# A nanobody against a DUF6894 domain-containing protein

This site on a DUF6894 domain-containing protein mixes nonpolar side chains with carboxylates, spread over strands, helices and loops. Covering nonpolar surface is generally favorable, but taking water away from a charge is costly, and a binder here has to reconcile the two.

Target sequence: MPRYFFNTRIGDELIVDPDGEDLRNPDRAWEVARQMILEVVKSEGTQPALLEAVIEVTDSDGEIVLEFPFTEALLDMPDQSATRH

Starting nanobody (VHH): QLQLQESGPGLVKPSETLSLTCTVSGGSISLSGYFLGWIRQPPGKGLEWIGHIFGGSYPKYNPSLENRVTISVDTSKNQFSLKLSSVTAADTAVYYCARAPPLRGDMFRADVRGQGTLVTVSS

Backbone model:
């Protein structure tokens, strides 16, 4: 299985994922990145520093295979739909 | 390469404040993307999360301790600290400082952790 690394960019800082994860394809990496964001936001709230963050997913060659802004994952959060008719 | 080192008194009297400092060496403290925090292990027990601070500004504490705990950062000294007030013998433990990345933010599985320092609460 290909290995993907879930790095976090906040402003000028890049926080490297030293371990990575073996996943079947980039679509699975997209799902994993989305869940990571949702878990952090659930635990820590929507802090300003997190709202400017972007996950940069790289492969074992260091090539960026997707970029996932934290705000993009929040657009799909279902807990707000019942109150906004 | 980057290392964390705990420092502070090893003995604290009951009702006083436990005060520890974590010094970062081998690199600069990075505030905006990391959780910086403290865990402890009482004798014969498992690890207990005390709290952490994200981005240097957003603290979160263990609810069982939150009335007594403060975590702060001093970027000019490349340090962060723990203050735990009104200590009792139950606060005797090995205290560890730690850093964790935001996506795998778990102080128990930190990417960098100090060696630990024993703090004994005793008369």
């Amino acid at each position: 299985m290909p290995r993907y690394f879930f790095n976090t960019r906040i402003g000028d800082e890049l926080i490297v994922d030293p371990d990575g994860e073996d996943l079947r394809n980039p679509d699975r990496a997209w799902e994993v990145a989305r869940q990571m964001i949702l878990e952090v936001v659930k635990s820590e709230g929507t802090q300003p520093a997190l709202l400017e963050a972007v996950i940069e997913v790289t492969d074992s060659d260091g090539e960026i295979v997707l970029e996932f802004p934290f705000t993009e994952a929040l657009l799909d959060m279902p807990d707000q739909s019942a109150t906004r008719h | 390469q980057l290392q964390l080192q705990e420092s502070g008194p090893g003995l604290v009297k009951p009702s006083e404040t436990l005060s520890l400092t974590c010094t970062v060496s081998g690199g600069s403290i990075s505030l905006s993307g990391y959780f910086l925090g403290w865990i402890r292990q009482p004798p014969g027990k498992g690890l207990e999360w005390i709290g952490h601070i994200f981005g240097g500004s957003y603290p979160k504490y263990n609810p069982s301790l939150e009335n007594r705990v403060t975590i702060s950062v001093d970027t000019s000294k490349n340090q962060f600290s723990l203050k735990l007030s009104s200590v009792t013998a139950a606060d005797t433990a090995v205290y560890y400082c730690a850093r964790a990345p935001p996506l795998r933010g778990d102080m128990f599985r930190a990417d960098v952790r100090g060696q630990g320092t024993l703090v004994t609460v005793s008369s």

Nothing here is measured in a lab: every structure is predicted, and every effect is judged by computation. Residues are numbered sequentially along each chain, without an antibody scheme. Each round mutates the parent, meaning the best binder so far, and is compared with it.

## CDR3 and CDR1 along the target's strands

Round 1. Carrying P101I in CDR3, the nanobody is probably a stronger binder than the parent. Its Pro101 only grazes target Ile15, whereas Ile101 rests against both Ile15 and Pro18. The branched hydrocarbon plausibly covers this nonpolar patch better. The mutation is kept, although binder Pro102 loses its packing with target Thr8 and Ile15, and binder Leu103 with target Phe70.

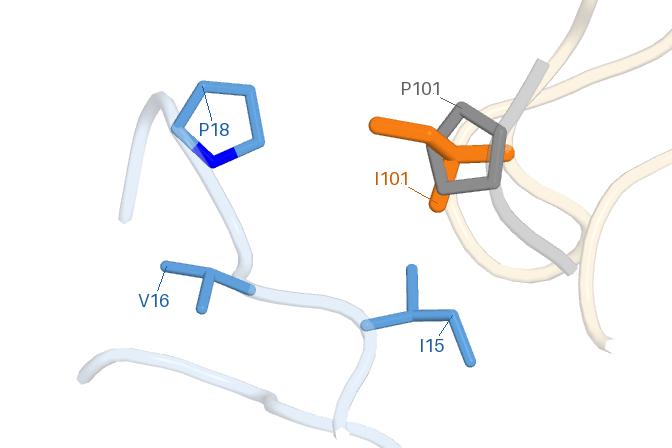
P101I beside target Ile15, Val16 and Pro18, with the old side chain gray, the new one orange and target residues blue. Here and below, any dashes link polar atoms that lie close in one sampled model; a bond that most other predictions lack is treated as absent in the text.

Round 2. Following S32R/S57G, the complex shows improved predicted binding. In CDR1, Ser32 hydrogen-bonds to target Glu13; Arg32 instead lies against target Ile10 and forms a salt bridge with Glu52. CDR2 position 57 has no steady contact before or after. Arginine's long stem and charged tip make it the likelier contributor, but this round cannot separate the two mutations. Both are carried forward.

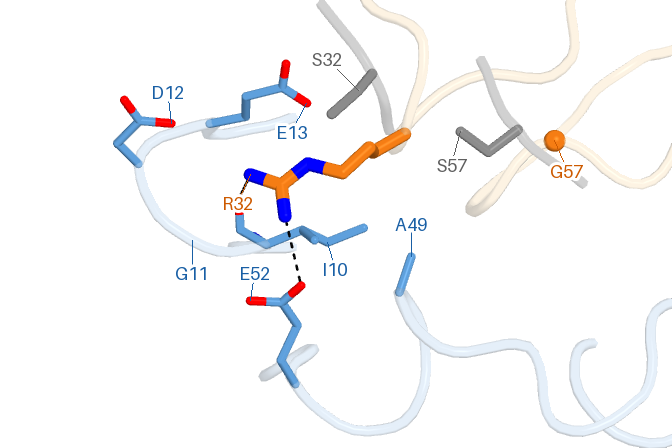
S32R/S57G, with target residues including Ile10, Glu13 and Glu52.

## CDR3 positions 101 to 103

Round 3. Where I101P is made, the binder's predicted affinity falls sharply. The reversion removes the side chain covering target Ile15 and Pro18, and the binder can no longer be placed with confidence. This agrees with round 1, and the parent keeps Ile101.

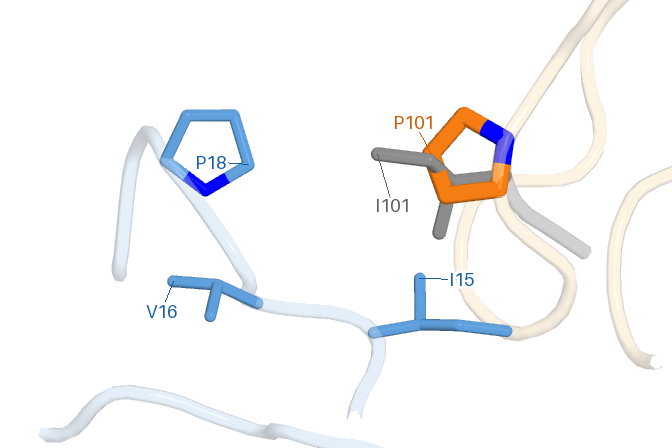
I101P beside target Ile15, Val16 and Pro18.

Round 4. Carrying L103G, the nanobody is probably a far weaker binder than the parent. Its Leu103 nestles among target Phe6, Met36 and Ile55, where strands meet a helix; the variant has no reliable placement. Glycine presumably leaves this hydrophobic space empty and loosens the loop, and it is discarded.

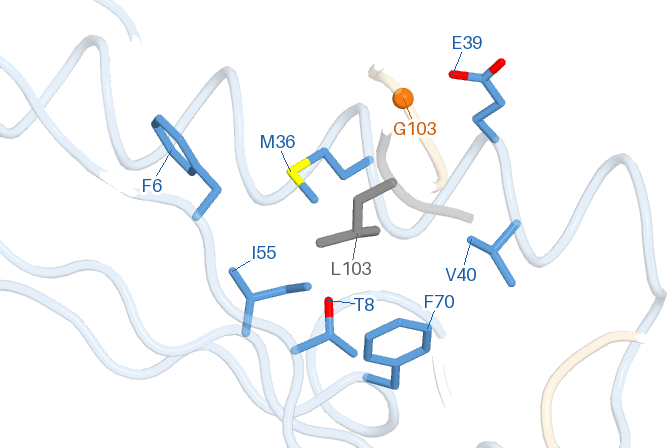
L103G among target residues including Phe6, Met36 and Ile55.

Round 5. Following P102A, the complex shows severely impaired binding in the prediction. Binder Pro102 only brushes target Val40, yet with alanine no clear binding mode emerges. So light a contact does not explain the loss. Proline's ring may hold the backbone in a shape that positions its neighbors, and it stays.

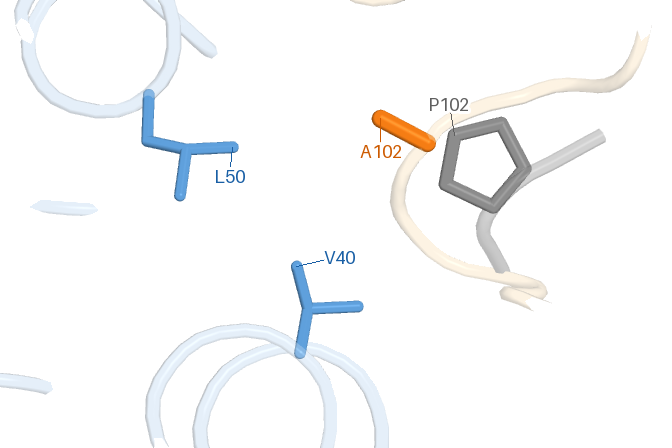
P102A near target Val40 and Leu50.

## Around target Val40 to Gln47

Round 6. Where K60N/P102V is made, expected affinity drops steeply. In CDR2, Lys60 hydrogen-bonds to the side chain and backbone of target Ser43 and pairs with the charge of Glu44. Asn60 offers only a hydrogen bond to Glu44, while binder Val102, like the proline, just reaches target Val40. The binder shifts, and its Ser30 loses a hydrogen bond to target Glu13. Lost charge, altered loop shape or both could be responsible, and neither mutation is kept.

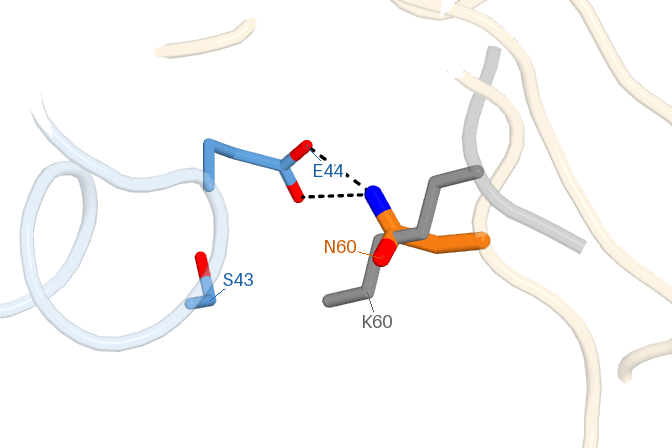
K60N beside target Ser43 and Glu44.

Round 7. Carrying Y58K in CDR2, the nanobody probably binds much more weakly than the parent. Its Tyr58 lies against target Gln47, and the lysine variant cannot be positioned reliably. A flat ring may give this target loop a resting surface that a flexible, charged chain cannot. Tyrosine remains.

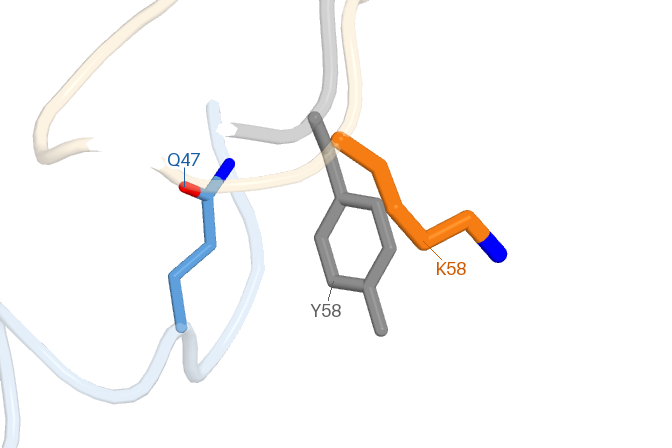
Y58K beside target Gln47.

## CDR1, CDR3 and the target's carboxylates

Round 8. Following R32S/L103G, modelled binding is greatly impaired. Binder Arg32 had engaged target Ile10 and Glu52, and binder Leu103 the cluster of Phe6, Met36 and Ile55; the variant has no dependable pose and is dropped. Since L103G alone causes a large loss, this says little about position 32.

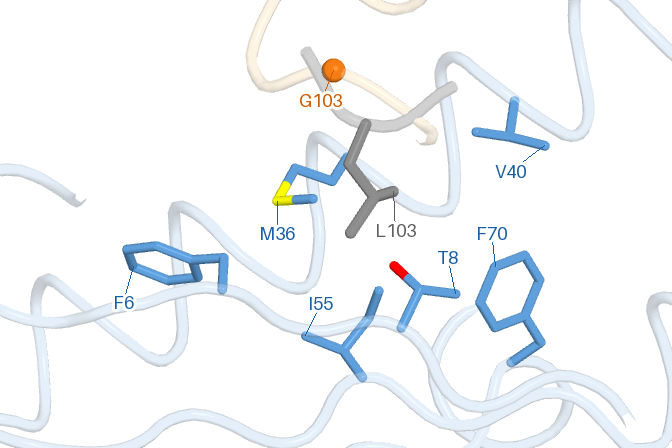
L103G with target residues including Phe6, Met36 and Ile55.

Round 9. Where R104H is made in CDR3, computed affinity falls a long way. Binder Arg104 forms salt bridges with target Asp17 and Glu21 and a hydrogen bond to the Gly20 backbone. With histidine, the arrangement of the complex is uncertain. Shorter and mostly neutral, histidine is probably a poor partner for this acidic loop, and the parent stands.

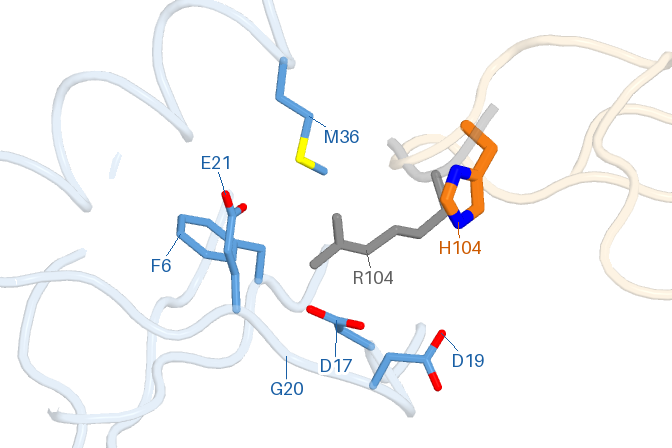
R104H near target residues including Asp17, Gly20 and Glu21.

Round 10. Carrying R32L, the nanobody is probably a much weaker binder than the parent. Its Leu32 retains the packing against target Ile10 and adds Ala49, but the salt bridge to Glu52 is gone. Nonpolar contact apparently cannot replace the charge pair, which is direct support for keeping Arg32.

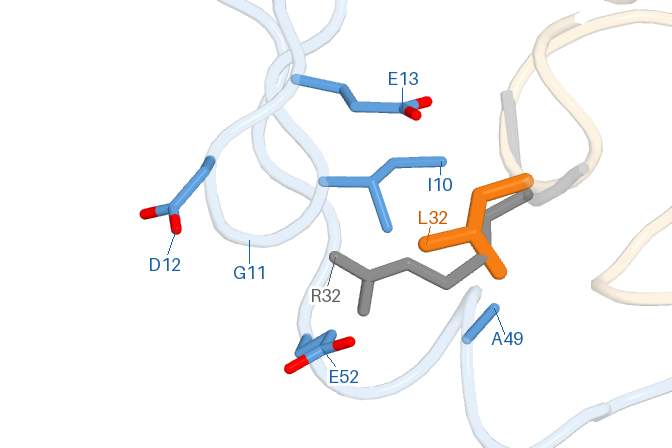
R32L near target residues including Ile10, Ala49 and Glu52.

## CDR1 opposite target Ile10 to Ile15

Round 11. Following R32S/G33L, the complex shows far poorer predicted binding. The arginine that paired with target Glu52 is removed, and leucine replaces binder Gly33, which skims target Ile10, Glu13 and Ile15. No convincing pose results. Crowding at position 33 is possible but cannot be separated from the loss of arginine, and the pair is set aside.

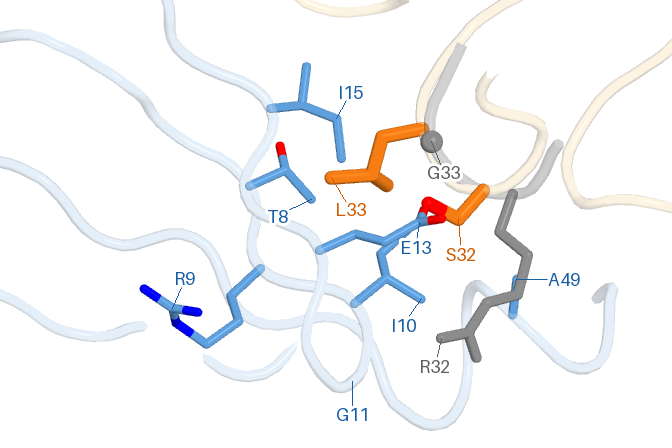
R32S/G33L laid onto the parent's pose, with target residues including Ile10, Glu13 and Ile15.

Round 12. Where Y34E is made, predicted affinity plunges. Binder Tyr34 covers target Ile15, and the glutamate variant finds no settled position. A carboxylate is likely a poor match for a nonpolar side chain in acidic surroundings, and it is not adopted.

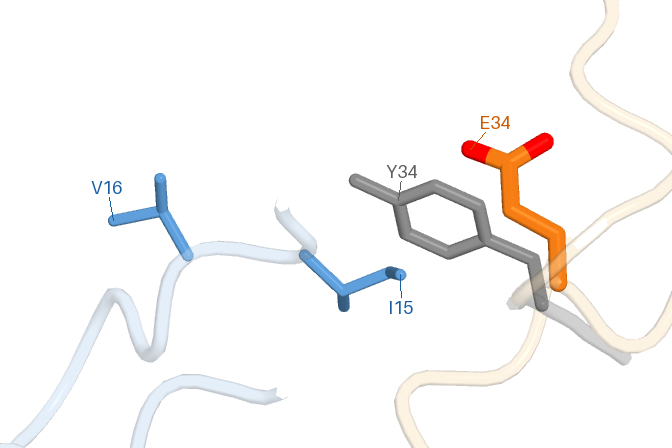
Y34E laid onto the parent's pose, beside target Ile15 and Val16.

Round 13. Carrying Y34I, the nanobody again probably binds far more weakly than the parent. Isoleucine is nonpolar, yet it yields no trustworthy pose to replace tyrosine's contact with target Ile15. Together, the two substitutions suggest that the ring's reach or shape matters beyond hydrophobicity alone. The binder keeps Tyr34.

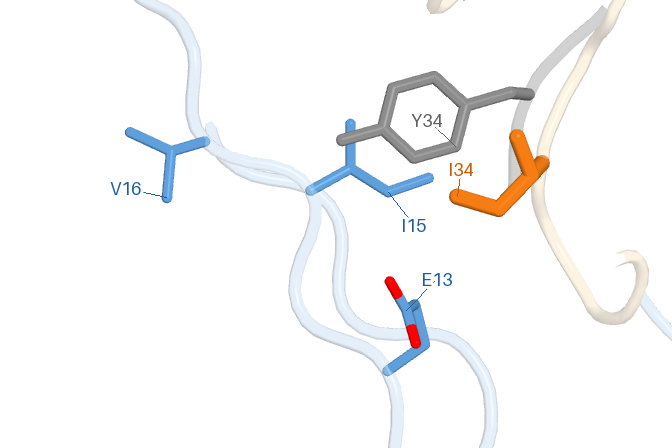
Y34I beside target Glu13, Ile15 and Val16.

## Along target Val40 to Glu52

Round 14. Following K60P, the complex shows impaired binding in the model. Binder Lys60 had hydrogen-bonded to target Ser43 and formed a salt bridge with Glu44; Pro60 makes only glancing contact with Glu44. Proline has neither a charge nor a hydrogen-bond donor, which plausibly explains the loss. Lysine is retained.

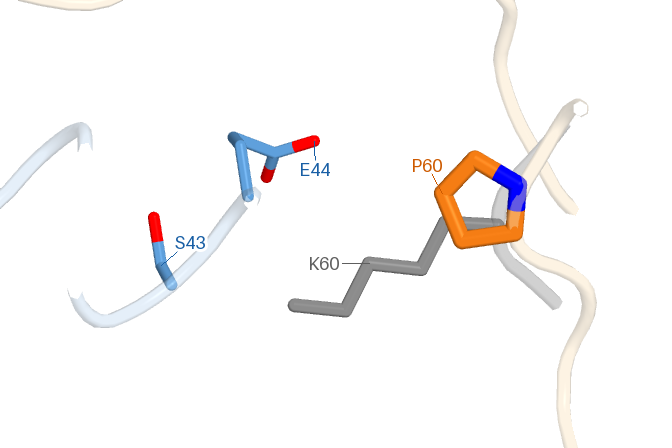
K60P beside target Ser43 and Glu44.

Round 15. Where R32S/A100S is made, expected affinity declines sharply. Binder Arg32 gives up target Ile10 and Glu52, whereas Ala100 in CDR3 has no steady contact to lose. The variant's placement is doubtful, and it is dropped. Losing arginine fits round 10, although an indirect effect of Ser100 cannot be excluded.

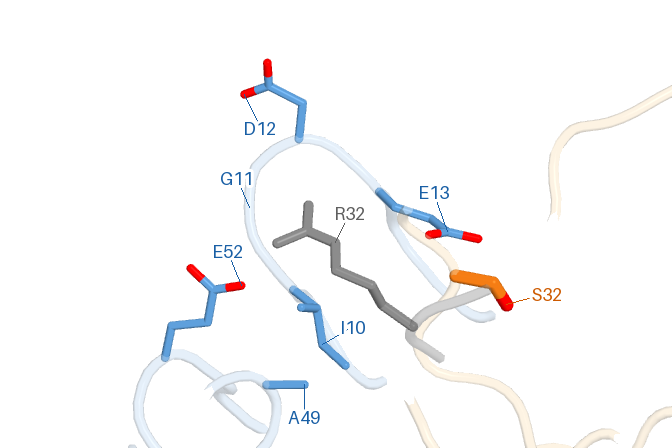
R32S near target residues including Ile10, Glu13 and Glu52.

Round 16. Carrying F54N in CDR2, the nanobody is probably a far weaker binder than the parent. Its Phe54 sits against target Glu44, Gln47 and Leu50, while Asn54 makes no lasting contact and the binder adopts a different pose. The broad ring seems to help seat the binder in a way a small amide cannot, and it stays.

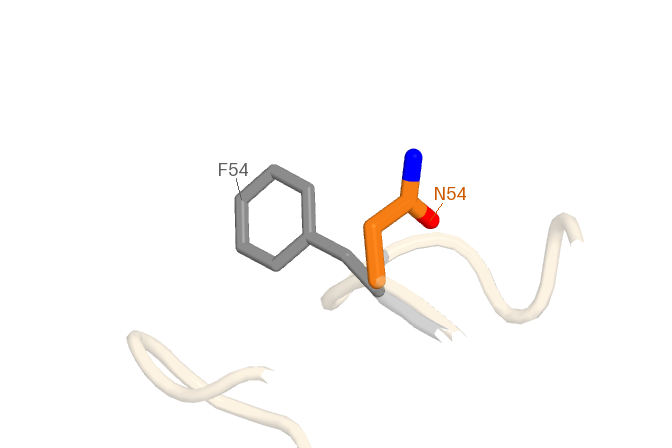
F54N with the parent laid onto the variant's pose and no target residues drawn.

Round 17. Following G105P in CDR3, the complex shows improved predicted binding. Binder Gly105 has no steady contact, but Pro105 fits against target Val40 and Glu44. The ring adds nonpolar surface and may also stiffen the loop.

Elsewhere, binder Tyr58 gains a backbone hydrogen bond to target Gln47, and binder Ile101 and Pro102 gain packing with target Asp17 and Thr8, respectively. In exchange, binder Arg32 and Phe54 lose their respective packing with target Ile10 and Glu44, and binder Lys60 loses its bond to the target Ser43 side chain. The mutation is kept.

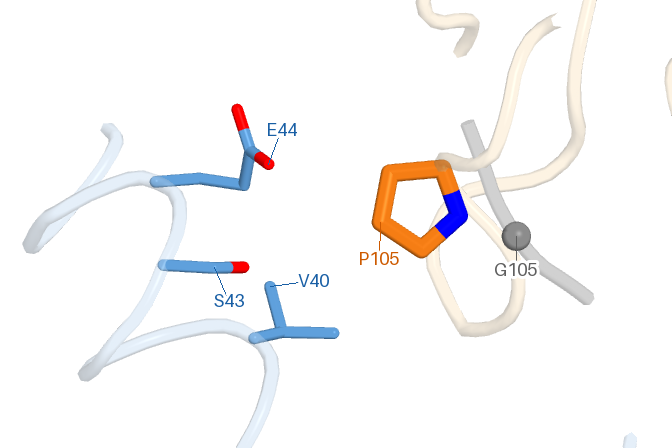
G105P beside target Val40, Ser43 and Glu44.

## The whole interface

The best design carries S32R/S57G/P101I/G105P. It is predicted to bind far better than the starting nanobody, with moderate confidence in the modelled interface.

Final sequence: QLQLQESGPGLVKPSETLSLTCTVSGGSISLRGYFLGWIRQPPGKGLEWIGHIFGGGYPKYNPSLENRVTISVDTSKNQFSLKLSSVTAADTAVYYCARAIPLRPDMFRADVRGQGTLVTVSS

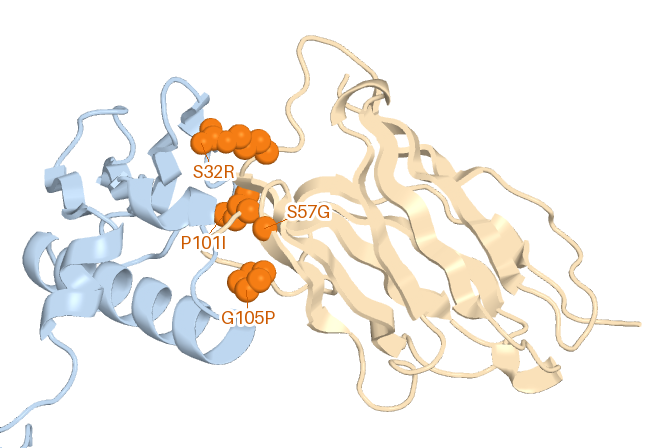
The final complex, with the target pale blue, the binder pale orange and side chains that differ from the start as orange spheres.

In CDR3, the predictions favor a nonpolar and probably rather rigid loop. Binder Ile101 covers target Ile15 and Pro18, and binder Leu103 sits, in the final model, among target Met36, Ile37 and Ile55. Proline suits position 102, now against target Thr8, Ile15 and Leu50, and position 105, against Val40 and Glu44.

Around this loop, they favor long, positive side chains opposite carboxylates: binder Arg32 with target Glu52, Lys60 with Glu44, and Arg104 with Asp17. Aromatic rings supply the other tested supports: binder Tyr34 on target Ile15, Phe54 on Gln47, Ala49 and Leu50, and Tyr58 on Gln47 and Pro48. Binder Phe35 and His52 also meet target Glu44, but are untested.

The predictions argue against neutralizing those positive charges, replacing the rings at 34, 54 and 58 with nonaromatic side chains, or stripping the side chain from Leu103. Proline has to be judged by position: it is favored at binder 102 and 105, and best avoided at 60 and 101.